Student: The target is a PIN domain-containing protein from unclassified Actinomycetota.

Target sequence: MIFIDTNIFLRYFEREDELVYRKTERLFTEIVNGNVTGISTSLVIAEVIWVLKKFYSWDKEEICNNIELILKTPNIRFKERSILIEAINLYREKNINFIDAYNYFFMRANGIDEIYSFDRDFDELPDIKRLEP

Starting minibinder: GMTEAEIVKLAEKLAKAMMERILARGGPKYDDDDDDVAYALGEPAALYEFLVQFFKFRIRRSLQ

The two are predicted to dock like this:
């Protein structure tokens, strides 16, 4: 089982170097085939989203489509796959950043219904209560 | 260039071939903490949908 770092996803999505792109394409083909088992994290996914949005100016729909593809890829382990899938769906549908969407579904998955936050975006989410200190 | 219909048709052909190989080896593997998600993603229909998108991505890149 091999950890897949942020740069591997970014070079697969942003074809700045043809040789590097072809190496990443080959790797994901080997993963889909079952010859390689990958693992990655919610932090890597969040970083990929941030870089695509901030540095590459991808629109939200394109980001969400490609992240959904990663999250549905067989033979890549994500410990929080369900939270990430729900977060990407909420990120697509509402004017909320991905981290807040992830935190919301983390709360729901763990039975946490109160959050200390100055971010009023949480007021629009069902079944939780935002508190200020 | 290829039309969108031609891209989809080729992607579907490649997806079917790959799906047959994956299923012959015991199906896709999803290591997760949520059995409902793992079960849904492991169903043949969900795998096929993933593979079609995977090959559409590759085909479109090869045309650039």
């Amino acid at each position: 089982m091999i950890f897949i770092d942020t740069n591997i996803f970014l070079r697969y999505f942003e074809r700045e170097d043809e040789l590097v792109y072809r190496k990443t394409e080959r790797l994901f083909t080997e993963i889909v085939n079952g010859n390689v088992t990958g693992i990655s994290t919610s932090l890597v996914i969040a970083e990929v989203i941030w870089v695509l949005k901030k540095f590459y100016s991808w629109d939200k729909e394109e980001i969400c489509n490609n992240i959904e593809l990663i999250l549905k890829t067989p033979n890549i382990r994500f410990k929080e796959r369900s939270i990430l899938i729900e977060a990407i769906n909420l990120y697509r549908e509402k004017n909320i950043n991905f981290i807040d969407a992830y935190n919301y579904f983390f709360m729901r998955a763990n039975g946490i219904d109160e959050i200390y936050s100055f971010d009023r975006d949480f007021d629009e989410l069902p079944d939780i209560k935002r508190l200020e200190p | 260039g290829m039309t969108e219909a031609e891209i989809v048709k080729l992607a579907e052909k490649l997806a079917k071939a790959m799906m047959e190989r994956i299923l012959a080896r015991g199906g896709p593997k999803y290591d997760d903490d949520d059995d409902d998600v793992a079960y849904a993603l492991g169903e043949p229909a969900a795998l096929y949908e993933f593979l079609v998108q995977f090959f559409k991505f590759r085909i479109r890149r090869s045309l650039q």

Every structure and effect discussed here is predicted, with no binding measurements involved. What does D31P/S62R do?

Tutor: Its predicted effect is positive, and it becomes the incumbent. In the binder's loop, Asp31 only grazes the target, whereas proline rests against target Asn75, Ile76 and Arg77. On helix 3, the new Arg62 takes over from binder Arg58 in a salt bridge to target Glu25, despite lying near the target's like-charged Arg22. Either substitution could supply the gain.

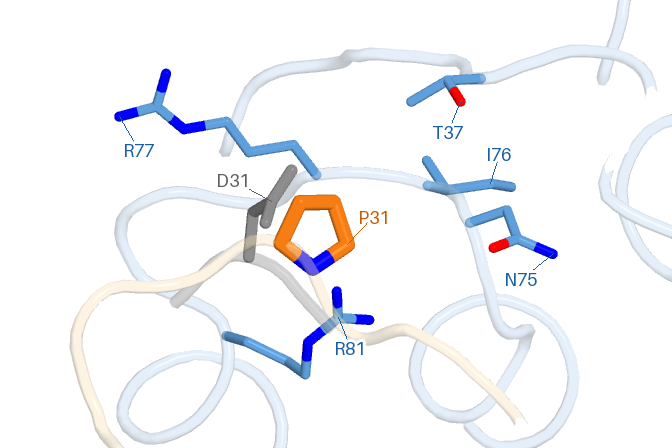
D31P beside target Asn75, Ile76 and Arg77, with the old side chain gray, the new one orange and target residues blue. Only one of the repeated predictions is pictured each time, with dashes for its possible hydrogen bonds; the discussion ignores those that don't recur across predictions.

Student: How does M18Q/F54N compare with that incumbent?

Tutor: The predicted effect is strongly negative, and the variant cannot be placed reliably on the target. In the incumbent, Met18 on helix 1 lies against target Asn33, and Phe54 on helix 3 covers target Phe28 and Val32. A small polar asparagine probably suits that nonpolar patch poorly, though losing the methionine may also matter.

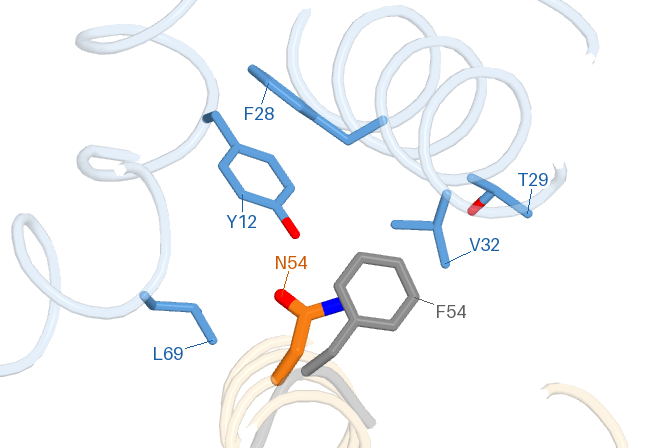
F54N overlaid on the incumbent's pose, near target Phe28 and Val32.

Student: And M18Q/K29L/F50Q/Q64Y?

Tutor: This has a large negative predicted effect, with no dependable binding mode. Binder Phe50 normally nestles among target Val32, Leu69, Lys72, Thr73 and Pro74, so trading its ring for an amide is the leading suspect. Binder Lys29 and Gln64 bond through their backbones, which other residues could in principle do, but no substitution is isolated here.

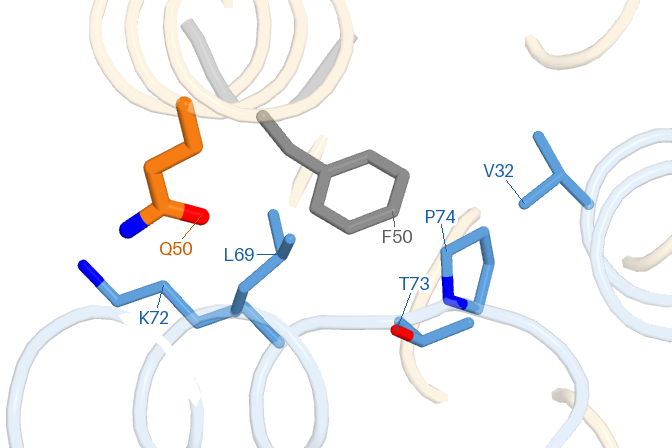
F50Q overlaid on the incumbent's pose, among target Val32, Leu69 and Pro74.

Student: What about R21K alone?

Tutor: The predicted effect is neutral, so the incumbent stays. Arg21 on binder helix 1 only brushes target Asn33, and lysine finds no lasting partner. The charge is preserved, and there seems to be little contact to lose.

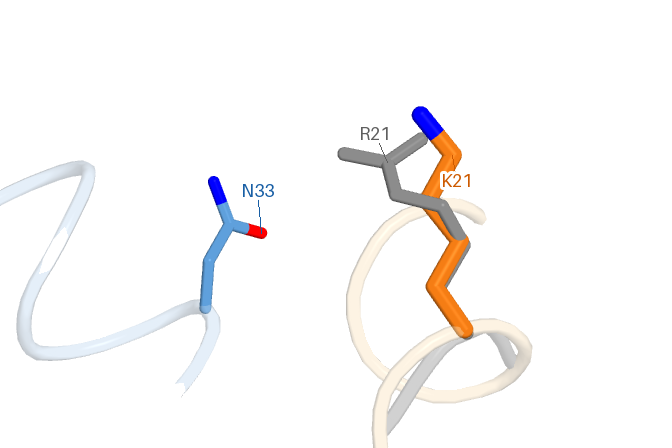
R21K near target Asn33.

Student: What happens with A40R?

Tutor: It is also neutral in the prediction and is not kept. Neither alanine nor arginine at this helix 2 position engages the target steadily. Elsewhere, binder Arg58 regains its salt bridge to target Glu25 and binder Arg62 leans on target Arg22, without net benefit.

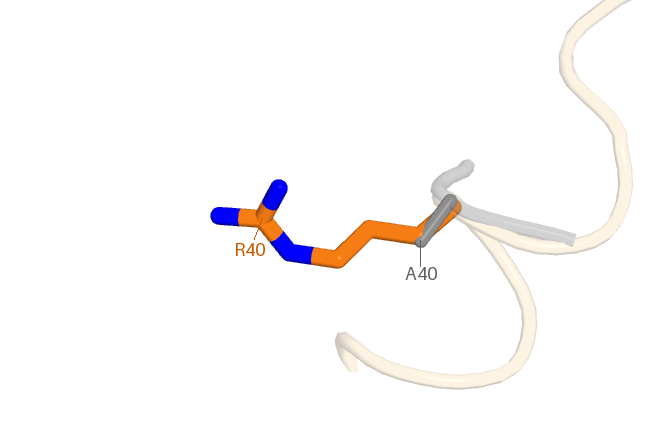
A40R, with no target residue close enough to draw.

Student: How does V37K/A40S/R58K/R62L fare?

Tutor: Its predicted effect is negative. Binder Lys37 loses valine's contact with target Ser82, while Ser40 stays out of the interface. Binder Lys58 keeps the hydrogen bond to target Thr29 and pairs with target Glu25, but Leu62 cannot make arginine's salt bridge. Binder Phe54 also slips off target Phe28. These losses plausibly outweigh the new contacts.

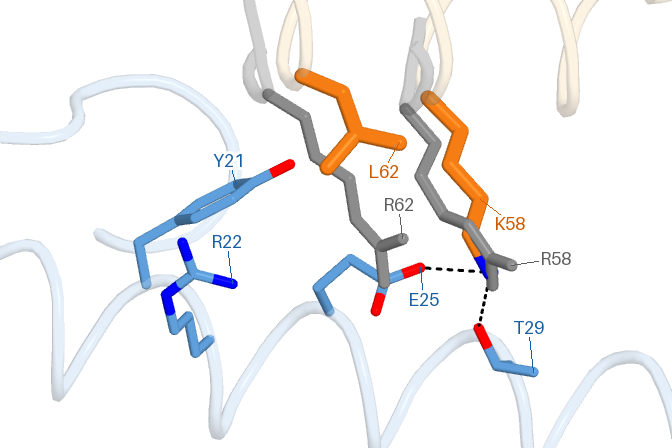
R58K/R62L near target Arg22, Glu25 and Thr29.

Student: What does F57P/R58P give?

Tutor: A strongly negative predicted effect, with no trustworthy pose. The binder gives up Phe57's packing against target Tyr12, Phe13 and Leu69, along with Arg58's hydrogen bond to target Thr29. Proline also lacks the backbone NH that a helix needs, so consecutive prolines probably distort helix 3.

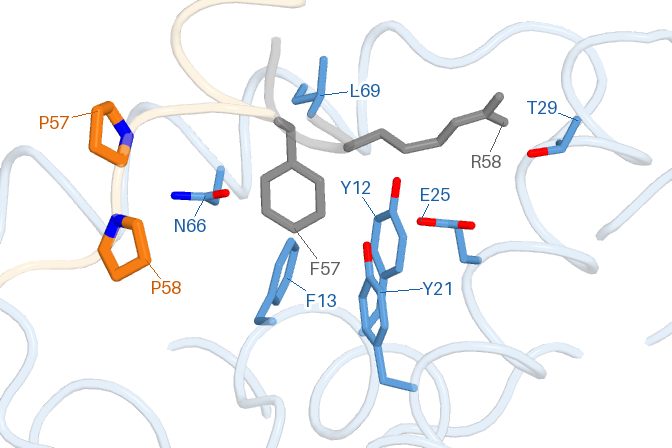
F57P/R58P overlaid on the incumbent's pose, near target Tyr12, Phe13, Glu25 and Thr29.

Student: And R58E/R62S?

Tutor: Here the predicted effect is negative. Binder Glu58 hydrogen-bonds to target Tyr12 instead of Thr29 and brings a negative charge close to target Glu25. Serine at binder position 62 meanwhile removes the salt bridge to that same glutamate. Exchanging attraction for repulsion is a likely explanation.

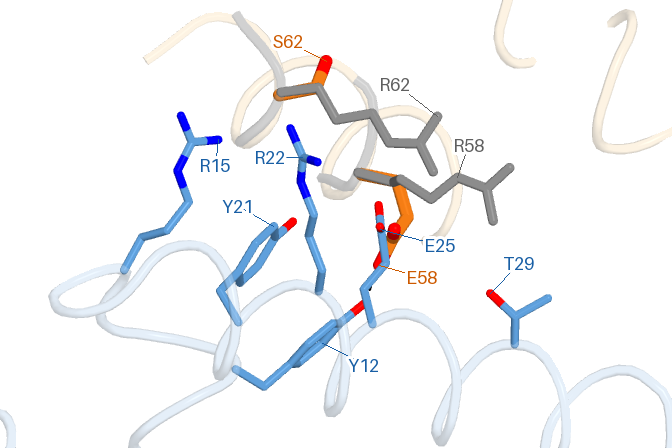
R58E/R62S near target Tyr12, Glu25 and Thr29.

Student: What comes of Y30V/D34V/L41V/R58Q?

Tutor: The combination has a negative predicted effect. Binder Tyr30 hydrogen-bonds to the backbone of target Lys72 and lies against Thr73 and Pro74. Valine does neither, and the loop's backbone bond to target Asn75 disappears too. Binder Val34 has no stable contact, and Val41 scarcely reaches target Lys72. Binder Gln58 adds a hydrogen bond to target Tyr12, so the cost more likely comes from the valines.

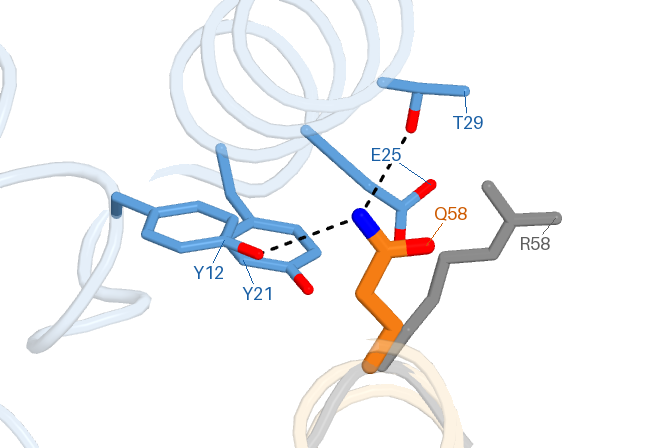
R58Q among target Tyr12, Glu25 and Thr29.

Student: What about R21A/I22A/K29E/R62Y?

Tutor: The predicted effect is strongly negative, leaving the pose uncertain. Binder Arg21 and Ile22 touch the target only lightly, although isoleucine might support the binder's own fold. K29E reverses a charge where the loop's backbone pairs with target Asn75, and R62Y removes the salt bridge to target Glu25. Their contributions cannot be separated.

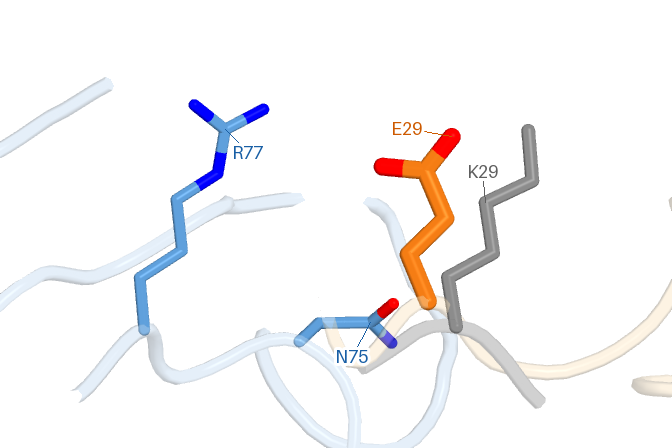
K29E beside target Asn75 and Arg77.

Student: How does Y30M/P31Y/R58N/R62Y do?

Tutor: It comes out negative in the prediction. Binder Met30 keeps none of tyrosine's contacts, and Tyr31 lies against target Met1 and Arg77, leaving Asn75 and Ile76. On helix 3, Asn58 bonds to target Tyr12 but not Thr29, while Tyr62 forfeits the salt bridge to target Glu25. Both regions appear to fit less well, despite some new loop contacts.

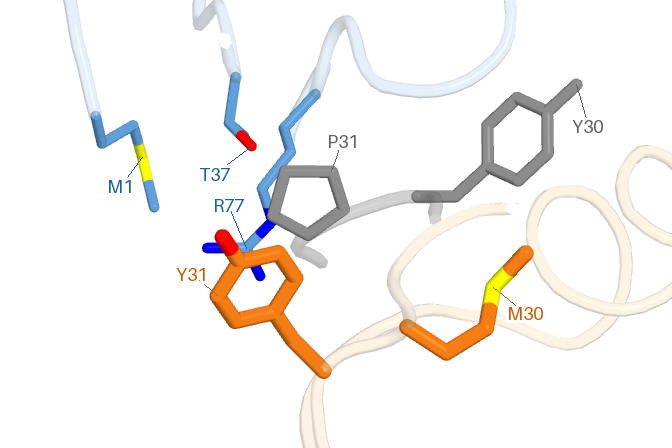
Y30M/P31Y near target Met1, Thr37 and Arg77, with the old binder overlaid on the new pose.

Student: And F57W/R61E?

Tutor: A large negative effect is predicted, and no convincing complex emerges. Tryptophan may be too bulky for binder Phe57's place against target Tyr12, Phe13 and Leu69. Binder Arg61 donates a hydrogen bond to the backbone of target Phe13 and lies along target Tyr21, whereas glutamate is shorter and its side chain cannot donate that bond. Either change could be responsible.

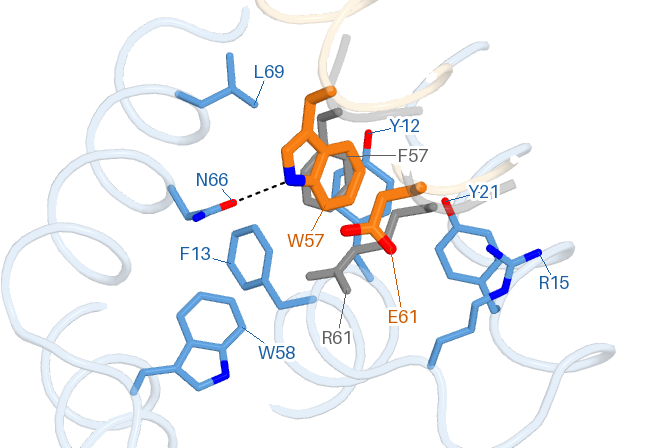
F57W/R61E near target Tyr12, Phe13, Tyr21 and Leu69.

Student: What does R58Q do by itself?

Tutor: Its predicted effect is positive, making this variant the incumbent. Like arginine, binder Gln58 rests against target Glu25 and hydrogen-bonds to Thr29, but it also bonds to target Tyr12. Its neutral amide seems to have the reach to link both hydroxyls, whereas glutamate and asparagine bond only to Tyr12 in their variants. This also points to the valines as the trouble in Y30V/D34V/L41V/R58Q.

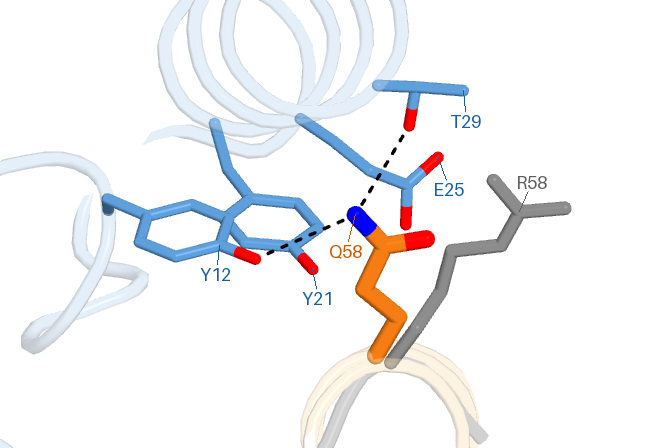
R58Q with target Tyr12, Tyr21, Glu25 and Thr29.

Student: How does Y30Q/P31Y/F57Q/R62D compare with it?

Tutor: The predicted effect is strongly negative, with no settled placement. The binder loses the rings of Tyr30 and Phe57, the latter now also touching target Asn66, along with Pro31's fit against the target loop. Binder Asp62 would probably repel target Glu25 as well. The damage may come from several sites.

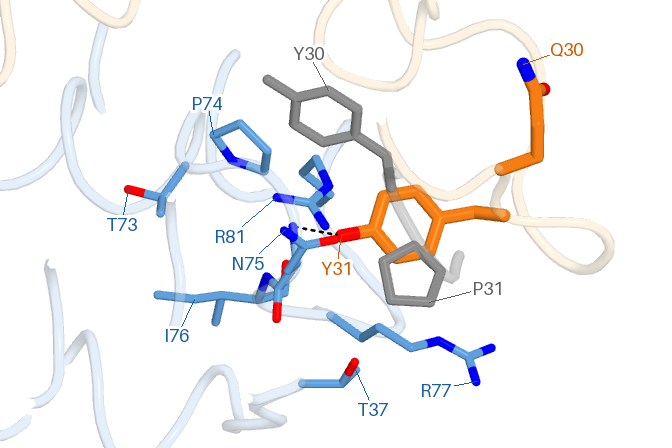
Y30Q/P31Y beside target Pro74, Asn75, Ile76 and Arg77.

Student: What about D32G/D36E/Y39R/Q53K?

Tutor: This variant has a positive predicted effect and replaces the incumbent. Glycine gives up binder Asp32's hydrogen bond to the backbone of target Phe78 and its salt bridge to target Arg81. Binder Asp33 then switches from target Arg77 to Arg81. Binder Glu36 and Arg39 make no persistent target contact, and Lys53 only skims target Glu68 and Leu69. Glycine might relax the loop, but the contacts do not explain the gain.

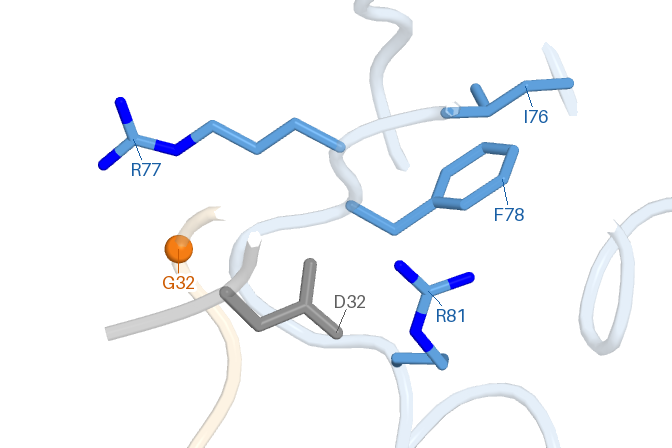
D32G near target Arg77, Phe78 and Arg81.

Student: And P28Y/F50R?

Tutor: Its predicted effect is strongly negative, and the binding mode is unresolved. Binder Pro28 normally rests on target Pro74 and may help shape the loop. Arginine at binder position 50 would push a charge into the largely nonpolar site around target Val32, Leu69 and Pro74. That agrees with the variant containing F50Q, though neither changes Phe50 alone.

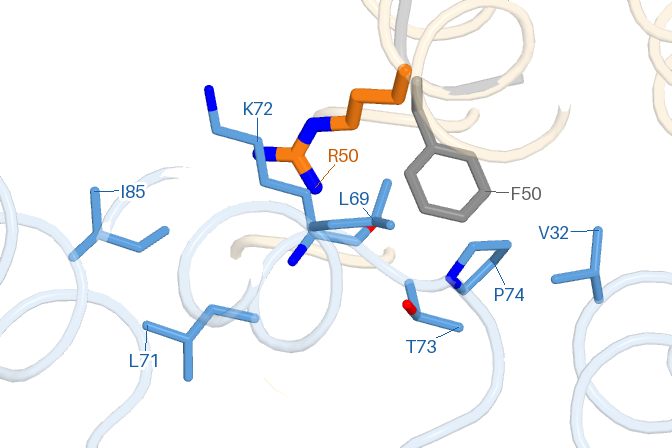
F50R overlaid on the incumbent's pose, among target Val32, Leu69, Lys72 and Pro74.

Student: What does R25S/P31D/V37P/Q58E give?

Tutor: The prediction shows a large negative effect and no reliable pose. Serine is probably too short to replace binder Arg25's bond to the backbone of target Asn33. P31D removes proline's loop packing, V37P risks disturbing helix 2 where it meets target Ser82, and Q58E would put like charges together at target Glu25. Any of these could contribute.

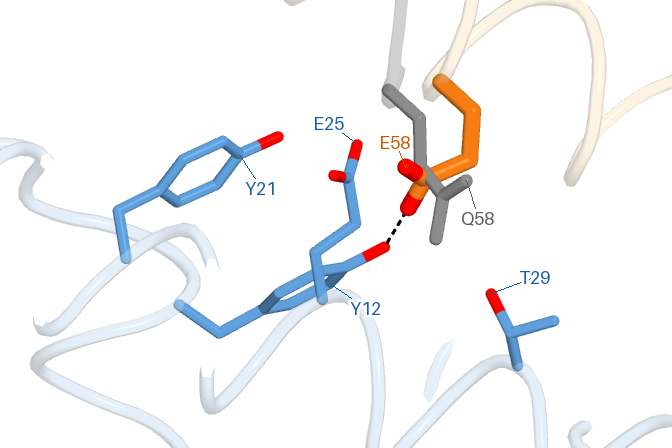
Q58E near target Tyr12, Glu25 and Thr29.

Student: Which design is best overall?

Tutor: The incumbent carrying D31P/D32G/D36E/Y39R/Q53K/R58Q/S62R. Its predicted effect relative to the start is strongly positive, and its interface is modelled with confidence.

Final sequence: GMTEAEIVKLAEKLAKAMMERILARGGPKYPGDDDEVARALGEPAALYEFLVKFFKFQIRRRLQ

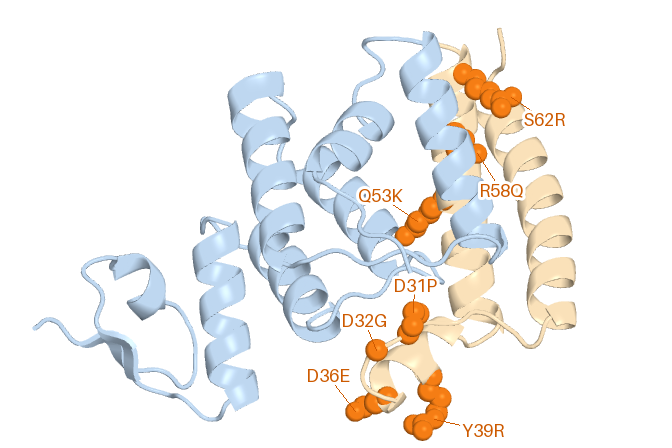
The final complex, with the target pale blue, the binder pale orange and side chains that differ from the start as orange spheres.

Student: So what does this target want from a binder?

Tutor: The predictions favor a row of phenylalanines on helix 3: Phe50 against target Val32, Leu69 and Pro74, Phe54 against target Phe28 and Val32, and Phe57 against target Tyr12 and Phe13. Beside them, they favor Gln58 linking target Tyr12 and Thr29, Arg61 reaching the backbone of target Phe13, and Arg62 pairing with target Glu25.

In the binder's loop, they favor a backbone bond from position 29 to target Asn75, Tyr30 against target Lys72 and Pro74, a compact Pro31 along target Asn75 to Arg77, and an aspartate facing target Arg81. Binder positions 21 and 40 tolerate the single substitutions tried.

The predictions disfavor polar or charged replacements for the phenylalanines, loss of the ring at position 30, prolines in the contacting helices, and acidic side chains near target Glu25. Only Gln58's benefit is shown in isolation, so the other preferences are inferred from contacts and combined substitutions.